# Interface determinants of a minibinder against a DUF503 protein

The target is a DUF503 domain-containing protein from a Thermoleophilia bacterium, and the chain used here may be a single domain of it. The binding site is largely a face of β-strands, bordered by loops and by a helix that presents a pair of arginines.

Target sequence: MTRTRDQGFAGLLVVDLTLPGSQSLKDKRSPLRSIRQRLRDAGFSVAEVAHHDTWQRAQLAISVVARTAGDVDRLLDEAVRMCDRPDVDIVVRQHNVIGMDEL

Starting minibinder, 74 residues: MPGFTEEEAEKEGKEQAENLAKHIRETFGPDISKEDVRKFILGLLNQLIEVVGFDSETAAIFRKEFKEVAKKVQ

In silico complex, binder last:
Amino acid sequence: MTRTRDQGFAGLLVVDLTLPGSQSLKDKRSPLRSIRQRLRDAGFSVAEVAHHDTWQRAQLAISVVARTAGDVDRLLDEAVRMCDRPDVDIVVRQHNVIGMDEL
Amino acid sequence: MPGFTEEEAEKEGKEQAENLAKHIRETFGPDISKEDVRKFILGLLNQLIEVVGFDSETAAIFRKEFKEVAKKVQ
Repeated sequence: MTRTRDQGFAGLLVVDLTLPGSQSLKDKRSPLRSIRQRLRDAGFSVAEVAHHDTWQRAQLAISVVARTAGDVDRLLDEAVRMCDRPDVDIVVRQHNVIGMDEL
Repeated sequence: MPGFTEEEAEKEGKEQAENLAKHIRETFGPDISKEDVRKFILGLLNQLIEVVGFDSETAAIFRKEFKEVAKKVQ
């Protein structure tokens, strides 16, 4: 057993994005790339996990790790704000904070 | 879960795993053991699969990519 495992937390955020102005899969890629890059630069891990072939929708899974549950919660709230754009509607589906000892 | 090709799942799985491994090291520094990094990565994958509801083919691809990244953890 390591001491770090008992003191670490992970966050998992799943968001649905709707892009009502998108007219093609190509139109969808630019705002998604921008959102993914912002999240990556801020220290989040991001995957597109649903709706790849739907030009007006995407689902992102976003994860983060931190030393405290409070920091994870704050970081997940920040991640939601980083998805915020005038051309994108956001619905939070999951917001989970998980102790390392629970993994 | 429509929309995932095998190639897309491989790319997303690999990128997710690599970024997660990097962020775990950056957050916990040299104090976290290789074993704990691997456990954290694979444990988070299990949560991701459960929460998102990946079909079996997508889940298998993500597991493969995460296991490959976990094997390379220093």

The binder meets this site mainly through its first two helices. All structures and binding outcomes described here are computed, and none comes from a measurement. Each mutant is compared with the parent sequence, meaning the best design up to that point. Residues belong to the binder unless assigned to the target.

## 1. Mutant F4M

F4, in the loop before helix 1, rests against target V49 and H52. With F4M, this binder is predicted to grip the target better, and it becomes the parent sequence. Methionine keeps both partners, while Q16 shifts a hydrogen bond from the backbone of target V46 to that of target A61. A more flexible hydrophobic side chain may fit this edge more easily, although the contacts alone do not establish why.

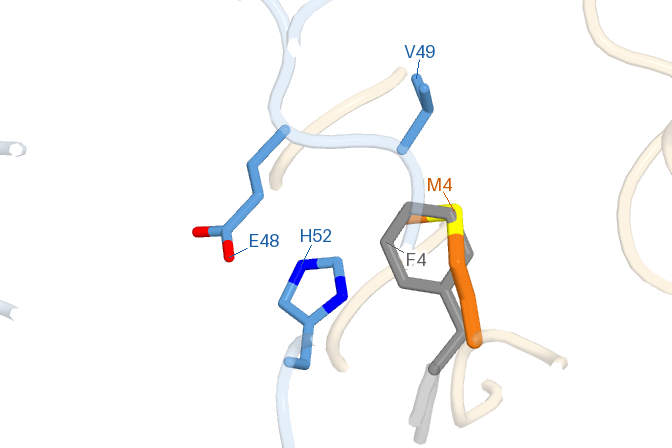
F4M beside target E48, V49 and H52, with the old side chain in gray, the new one in orange and target residues in blue. These views use one predicted model apiece and draw its polar contacts as dashes; the text counts only contacts that most of the models share.

## 2. Mutant D36N

D36, in helix 2, has no lasting contact with the target. The predicted interface for D36N is likely equal to that of the parent sequence, which is retained. Asparagine only grazes target M100, so the charge here seems to matter little.

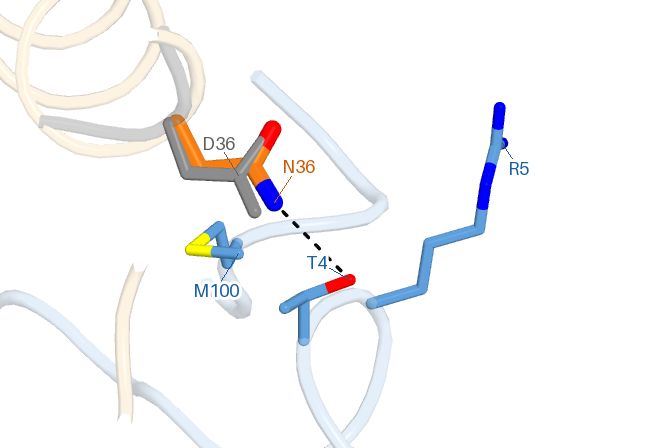
D36N with target T4, R5 and M100.

## 3. Mutant F28Y/F40L

F28 in helix 1 lies against target G8, V65, A66 and R67, while F40 in helix 2 covers target G8, F9, A10, V65, M100 and L103. The F28Y/F40L variant is expected to bind about as well as the parent sequence and is not carried forward. Y28 keeps most of the packing and hydrogen-bonds to the backbone of target A66, and D31 gains a salt bridge to target R67. These gains may offset the smaller reach of L40, which meets only target V65 and M100.

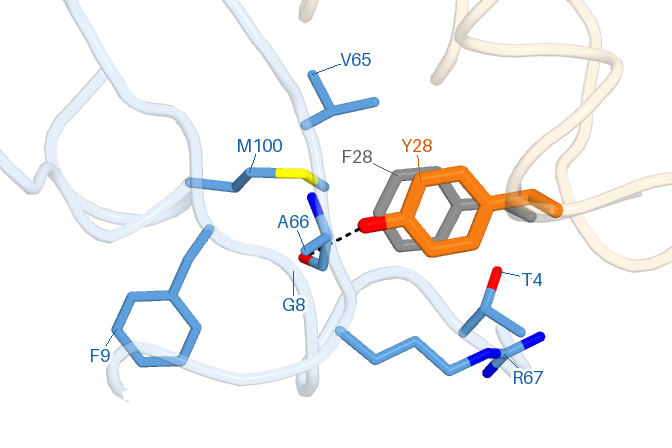
F28Y with target G8, V65, A66 and R67.

## 4. Mutant R38K

R38, in helix 2, does not consistently touch the target. With R38K, the modelled grip is about the same, and the parent sequence stands. Lysine preserves the positive charge and likewise finds no partner, as expected for a position outside the interface.

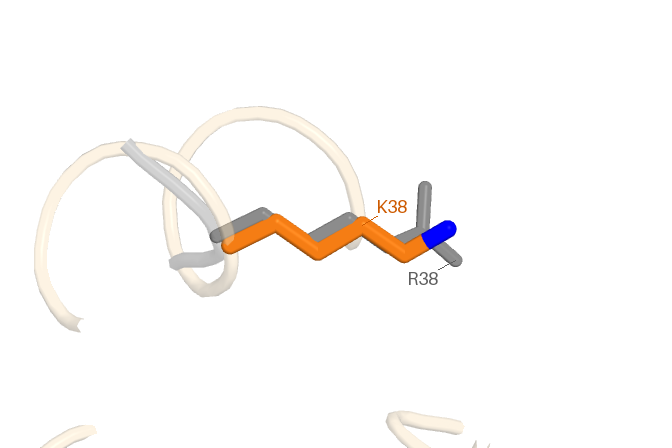
R38K, with no target residue near enough to be drawn.

## 5. Mutant E15D

E15, in helix 1, forms salt bridges with target R36 and R40. The computed interface for E15D is probably on a par with that of the parent sequence, so glutamate stays. The shorter aspartate loses both bridges. They apparently contribute little, perhaps because water competes effectively for these charges.

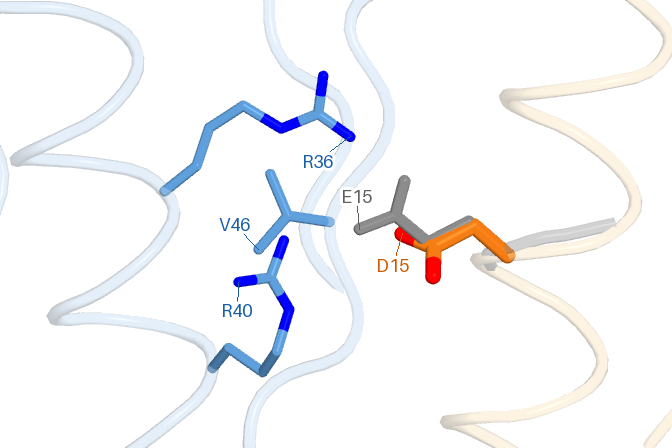
E15D with target R36, R40 and V46.

## 6. Mutant Q16R

Q16, in helix 1, lies along target S45, V46 and A47, with hydrogen bonds to target S45 and the backbone of target A61. The Q16R variant is predicted to bind far worse and is discarded. Arginine retains those bonds and adds one to target S63, so the contacts do not explain the loss. A plausible cause is the cost of burying a large, charged group against small, uncharged strand residues.

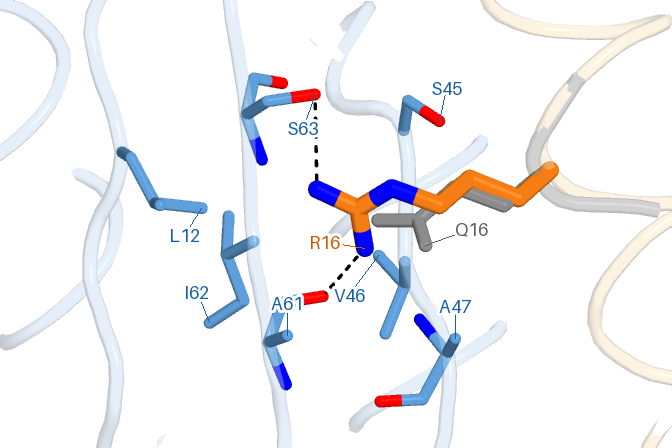
Q16R with target S45, A47, A61 and S63.

## 7. Mutant E12A/Q16D

E12, in helix 1, forms a salt bridge with target R36, packs against target A47 and E48, and hydrogen-bonds to the latter's backbone. Q16 follows the same strand a helical turn away. With E12A/Q16D, the predicted grip is far weaker, and neither edit is kept. Alanine loses all of E12's contacts, while D16 still meets target S45 and A47 but gives up the bond to target A61. Both the lost anchor and a charge against the strands could contribute, and this mutant cannot separate them.

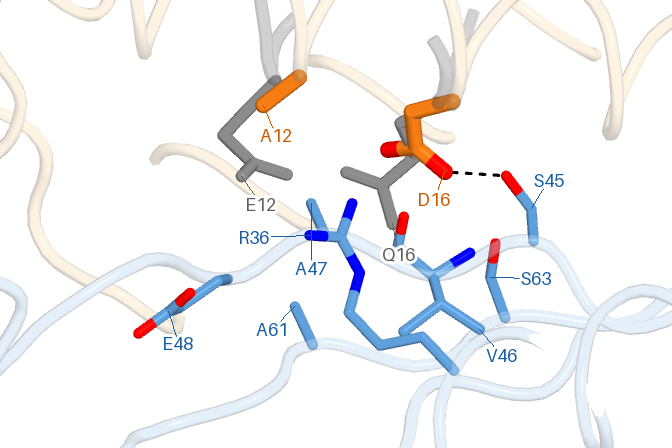
E12A/Q16D with target R36, S45, A47, E48 and A61.

## 8. Mutant E12V

Here E12 is replaced alone, testing its links to target R36, A47 and E48. The predicted interface for E12V is likely worse than that of the parent sequence, which is retained. Valine only brushes target A47, E48 and H52, and the salt bridges of E15 also disappear. Since E15D loses those without evident penalty, the cost more probably lies in E12's own salt bridge, hydrogen bond and packing.

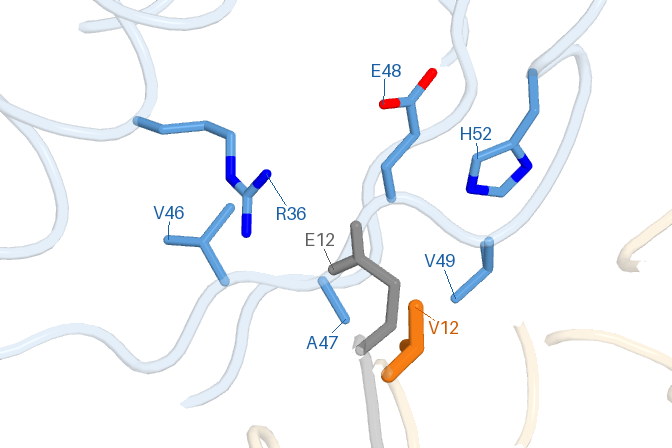
E12V with target R36, A47, E48 and H52.

## 9. Mutant Q47V

Q47, in helix 2, leans on target I98. The Q47V variant is expected to bind much as the parent sequence does and is not adopted. Valine maintains that contact, and L48 comes to rest on target L12. The glutamine amide therefore appears dispensable.

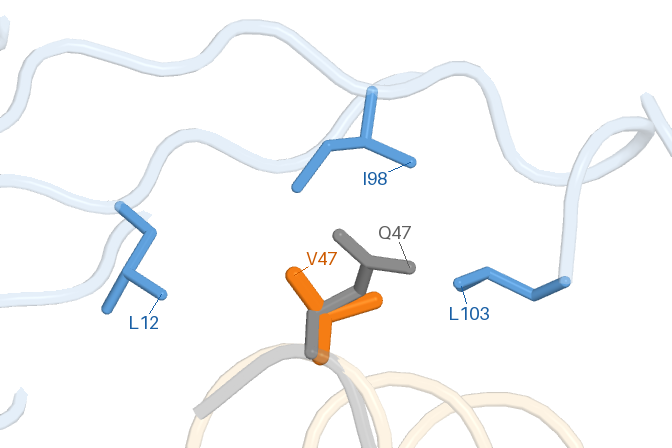
Q47V with target L12, I98 and L103.

## 10. Mutant T27K

T27, late in helix 1, contacts target V65 and A66. With T27K, the binder is modelled to hold the target about equally well, leaving the parent sequence unchanged. Lysine meets the same residues, presumably through its aliphatic stem, and the hydrogen bonds of Q16 rearrange without apparent net benefit.

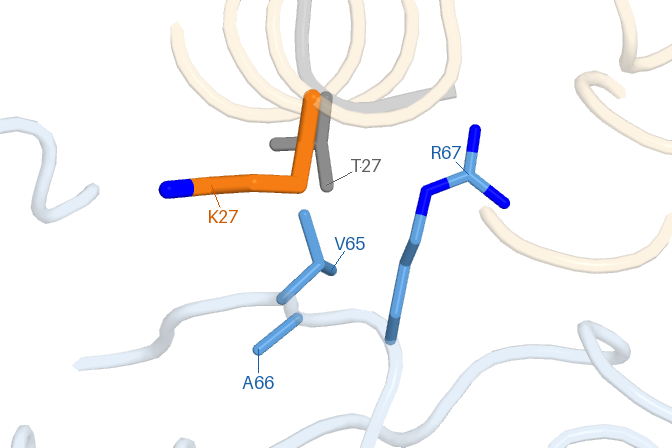
T27K with target V65, A66 and R67.

## 11. Mutant Q47E/V52G

In helix 2, Q47 touches target I98 and V52 sits against target V49. The computed interface for Q47E/V52G is likely far worse than that of the parent sequence, and the pair is rejected. E47 still reaches target I98, but G52 loses target V49 and scarcely meets target Q59. Contacts also fall away in helix 1, including E12's hydrogen bond to the backbone of target E48. Glycine removes a hydrophobic side chain and tends to destabilize helices, making it the likelier cause, though it is not tested alone.

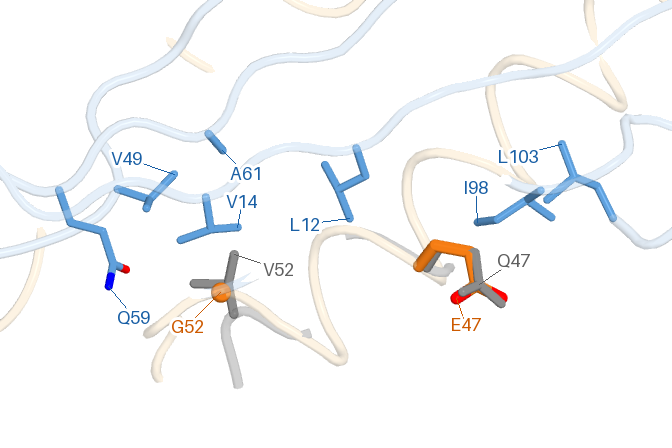
Q47E/V52G with target V49, Q59 and I98.

## 12. Mutant K39R

K39, in helix 2, makes only glancing contact with target M100 and L103. The K39R variant is predicted to bind about the same, so lysine remains. Arginine adds a hydrogen bond to the backbone of target M100, but such a peripheral bond may do little more than replace one to water.

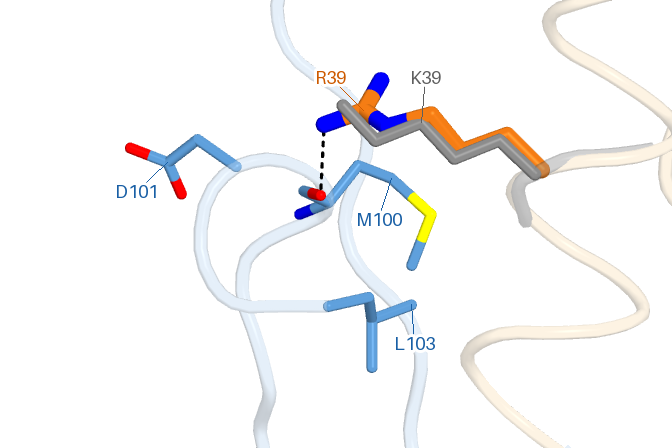
K39R with target M100, D101 and L103.

## 13. Mutant M4I/Q16M

M4 rests on target V49 and H52, while Q16 lies over target S45 to A47 and bonds to the backbone of target A61. With M4I/Q16M, this binder is predicted to grip the target better, and both edits enter the parent sequence. I4 keeps the same partners, and M16 packs across target S45, V46, A47 and A61. New hydrogen bonds join the backbones of G3 and target H52, and the backbone of L20 to target S45. An uncharged, flexible methionine plausibly suits this strand surface, while isoleucine may steady the loop, but the gain cannot be assigned to either edit alone.

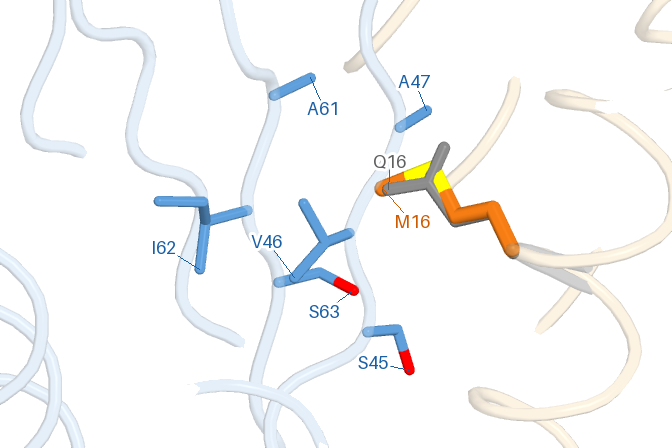
Q16M with target S45, V46, A47 and A61.

## 14. Mutant T27A

In the new parent sequence, T27 still contacts target V65 and A66. The modelled interface for T27A is likely equivalent, and threonine is retained. Alanine merely skims target V65 and R67. Together with T27K, this suggests that side-chain size matters little here.

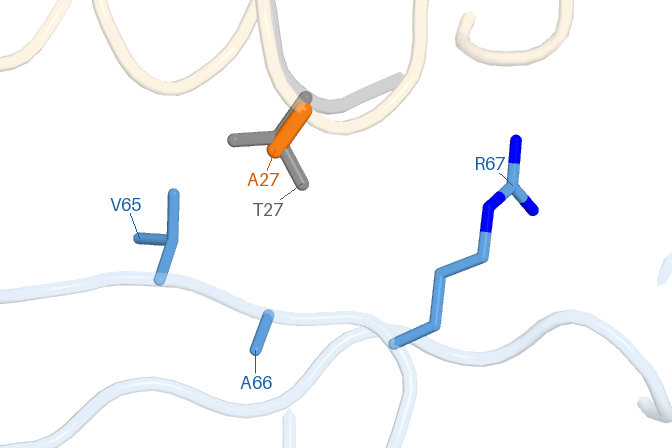
T27A with target V65, A66 and R67.

## 15. Mutant F40M/Q47E

F40 now lies against target G8, M100 and L103, and Q47 against target I98. The F40M/Q47E variant is expected to bind comparably and is not carried forward. M40 packs against target V65 and M100, and E47 against target L12 and I98. As in F28Y/F40L, a nonaromatic hydrophobic residue seems sufficient at position 40. The tolerance of E47 also strengthens the case against V52G in mutant 11.

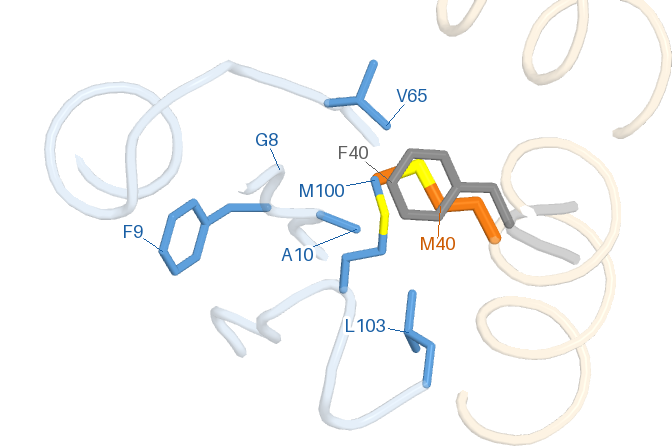
F40M with target G8, V65, M100 and L103.

## 16. Mutant H23N/I24H

In helix 1, H23 packs against target G43 and F44 and hydrogen-bonds to target S45 and the target G43 backbone, while I24 contacts target V65. With H23N/I24H, the predicted grip is essentially unchanged, and the parent sequence stands. Asparagine preserves both hydrogen bonds, which may explain the tolerance. H24 only grazes target V65 and M100, but new contacts elsewhere, including L20 against target S45, may compensate.

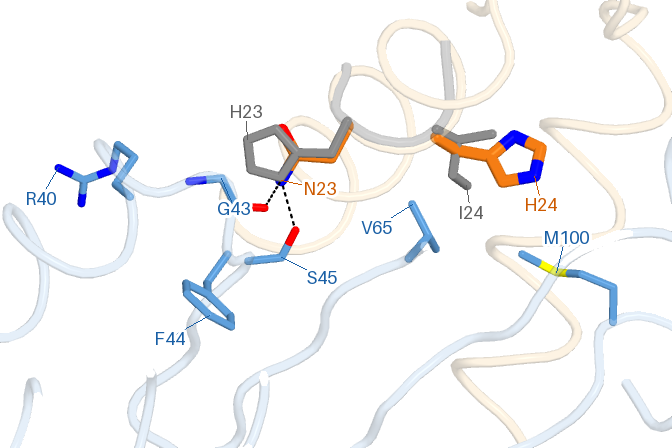
H23N/I24H with target G43, F44, S45 and V65.

## 17. Mutant E15K/Q47E

E15 pairs with target R36 and R40, and Q47 touches target I98. The computed interface for E15K/Q47E is likely equal to that of the parent sequence, which is kept. K15 places a positive charge near target R36, E47 stays on target I98, and D31 loses its salt bridge to target R67. Tolerance of even a charge reversal supports the inference that position 15 contributes little.

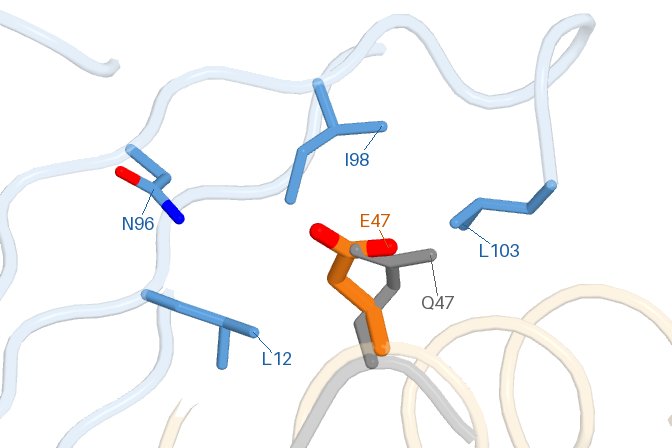
Q47E with target L12, N96, I98 and L103.

## 18. Mutant E8K/M16K

In helix 1, E8 rests on target H52, and M16 covers target S45 to A47 and A61. The E8K/M16K variant is predicted to bind worse and is discarded. The binder docks differently, with K8 lacking a stable partner and K16 displaced to target M100 and L103. The edits are not separated, but the result agrees with the other mutants that put a charge at position 16.

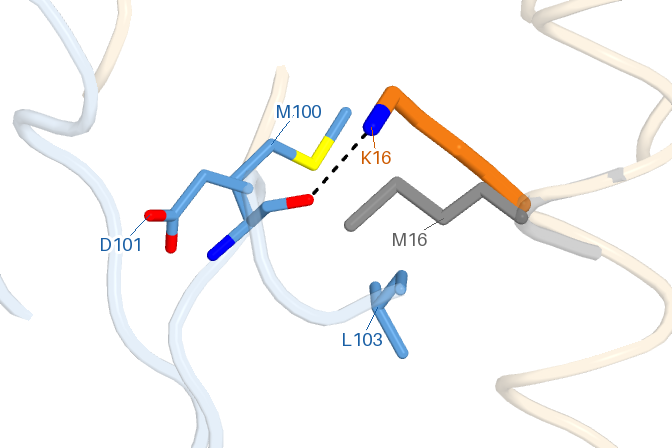
M16K with target M100, D101 and L103, the old binder superimposed on the new pose.

## The resulting design and the preferences of the site

The best design is mutant 13, which differs from the start by F4I/Q16M. It is predicted to bind far better than the starting design, and its interface is modelled with confidence.

Final sequence: MPGITEEEAEKEGKEMAENLAKHIRETFGPDISKEDVRKFILGLLNQLIEVVGFDSETAAIFRKEFKEVAKKVQ

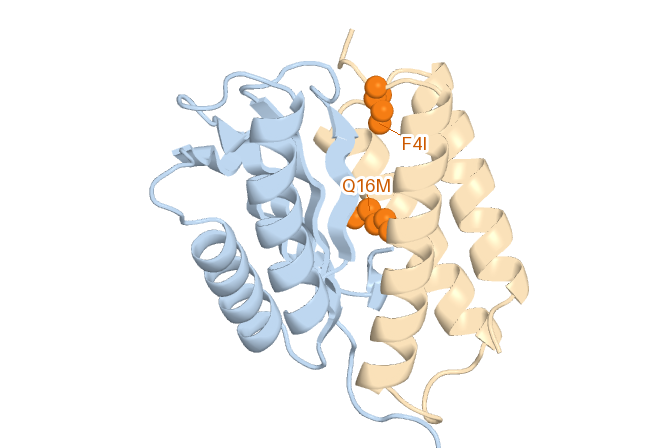
The final complex, with the target in pale blue, the binder in pale orange and side chains that differ from the start as orange spheres.

The predictions favor a binder that fits closely along the target stretch from S45 to H52. Position 16 is best left uncharged, with methionine in the leading design, since every mutant carrying arginine, aspartate or lysine there fares worse. Position 12 favors glutamate, which reaches both target R36 and the backbone of target E48. Around target V49, the models prefer a nonaromatic hydrophobic residue at position 4, such as methionine or isoleucine, and support keeping valine at position 52.

The remainder is more permissive. Position 40 accepts several hydrophobic side chains and position 23 either histidine or asparagine as a hydrogen-bonding partner, while positions 15, 27 and 47 tolerate varied chemistry. Additional peripheral polar contacts bring no evident predicted gain. The changes to avoid are a charge at position 16, a short nonpolar residue at position 12 and, most probably, glycine at position 52.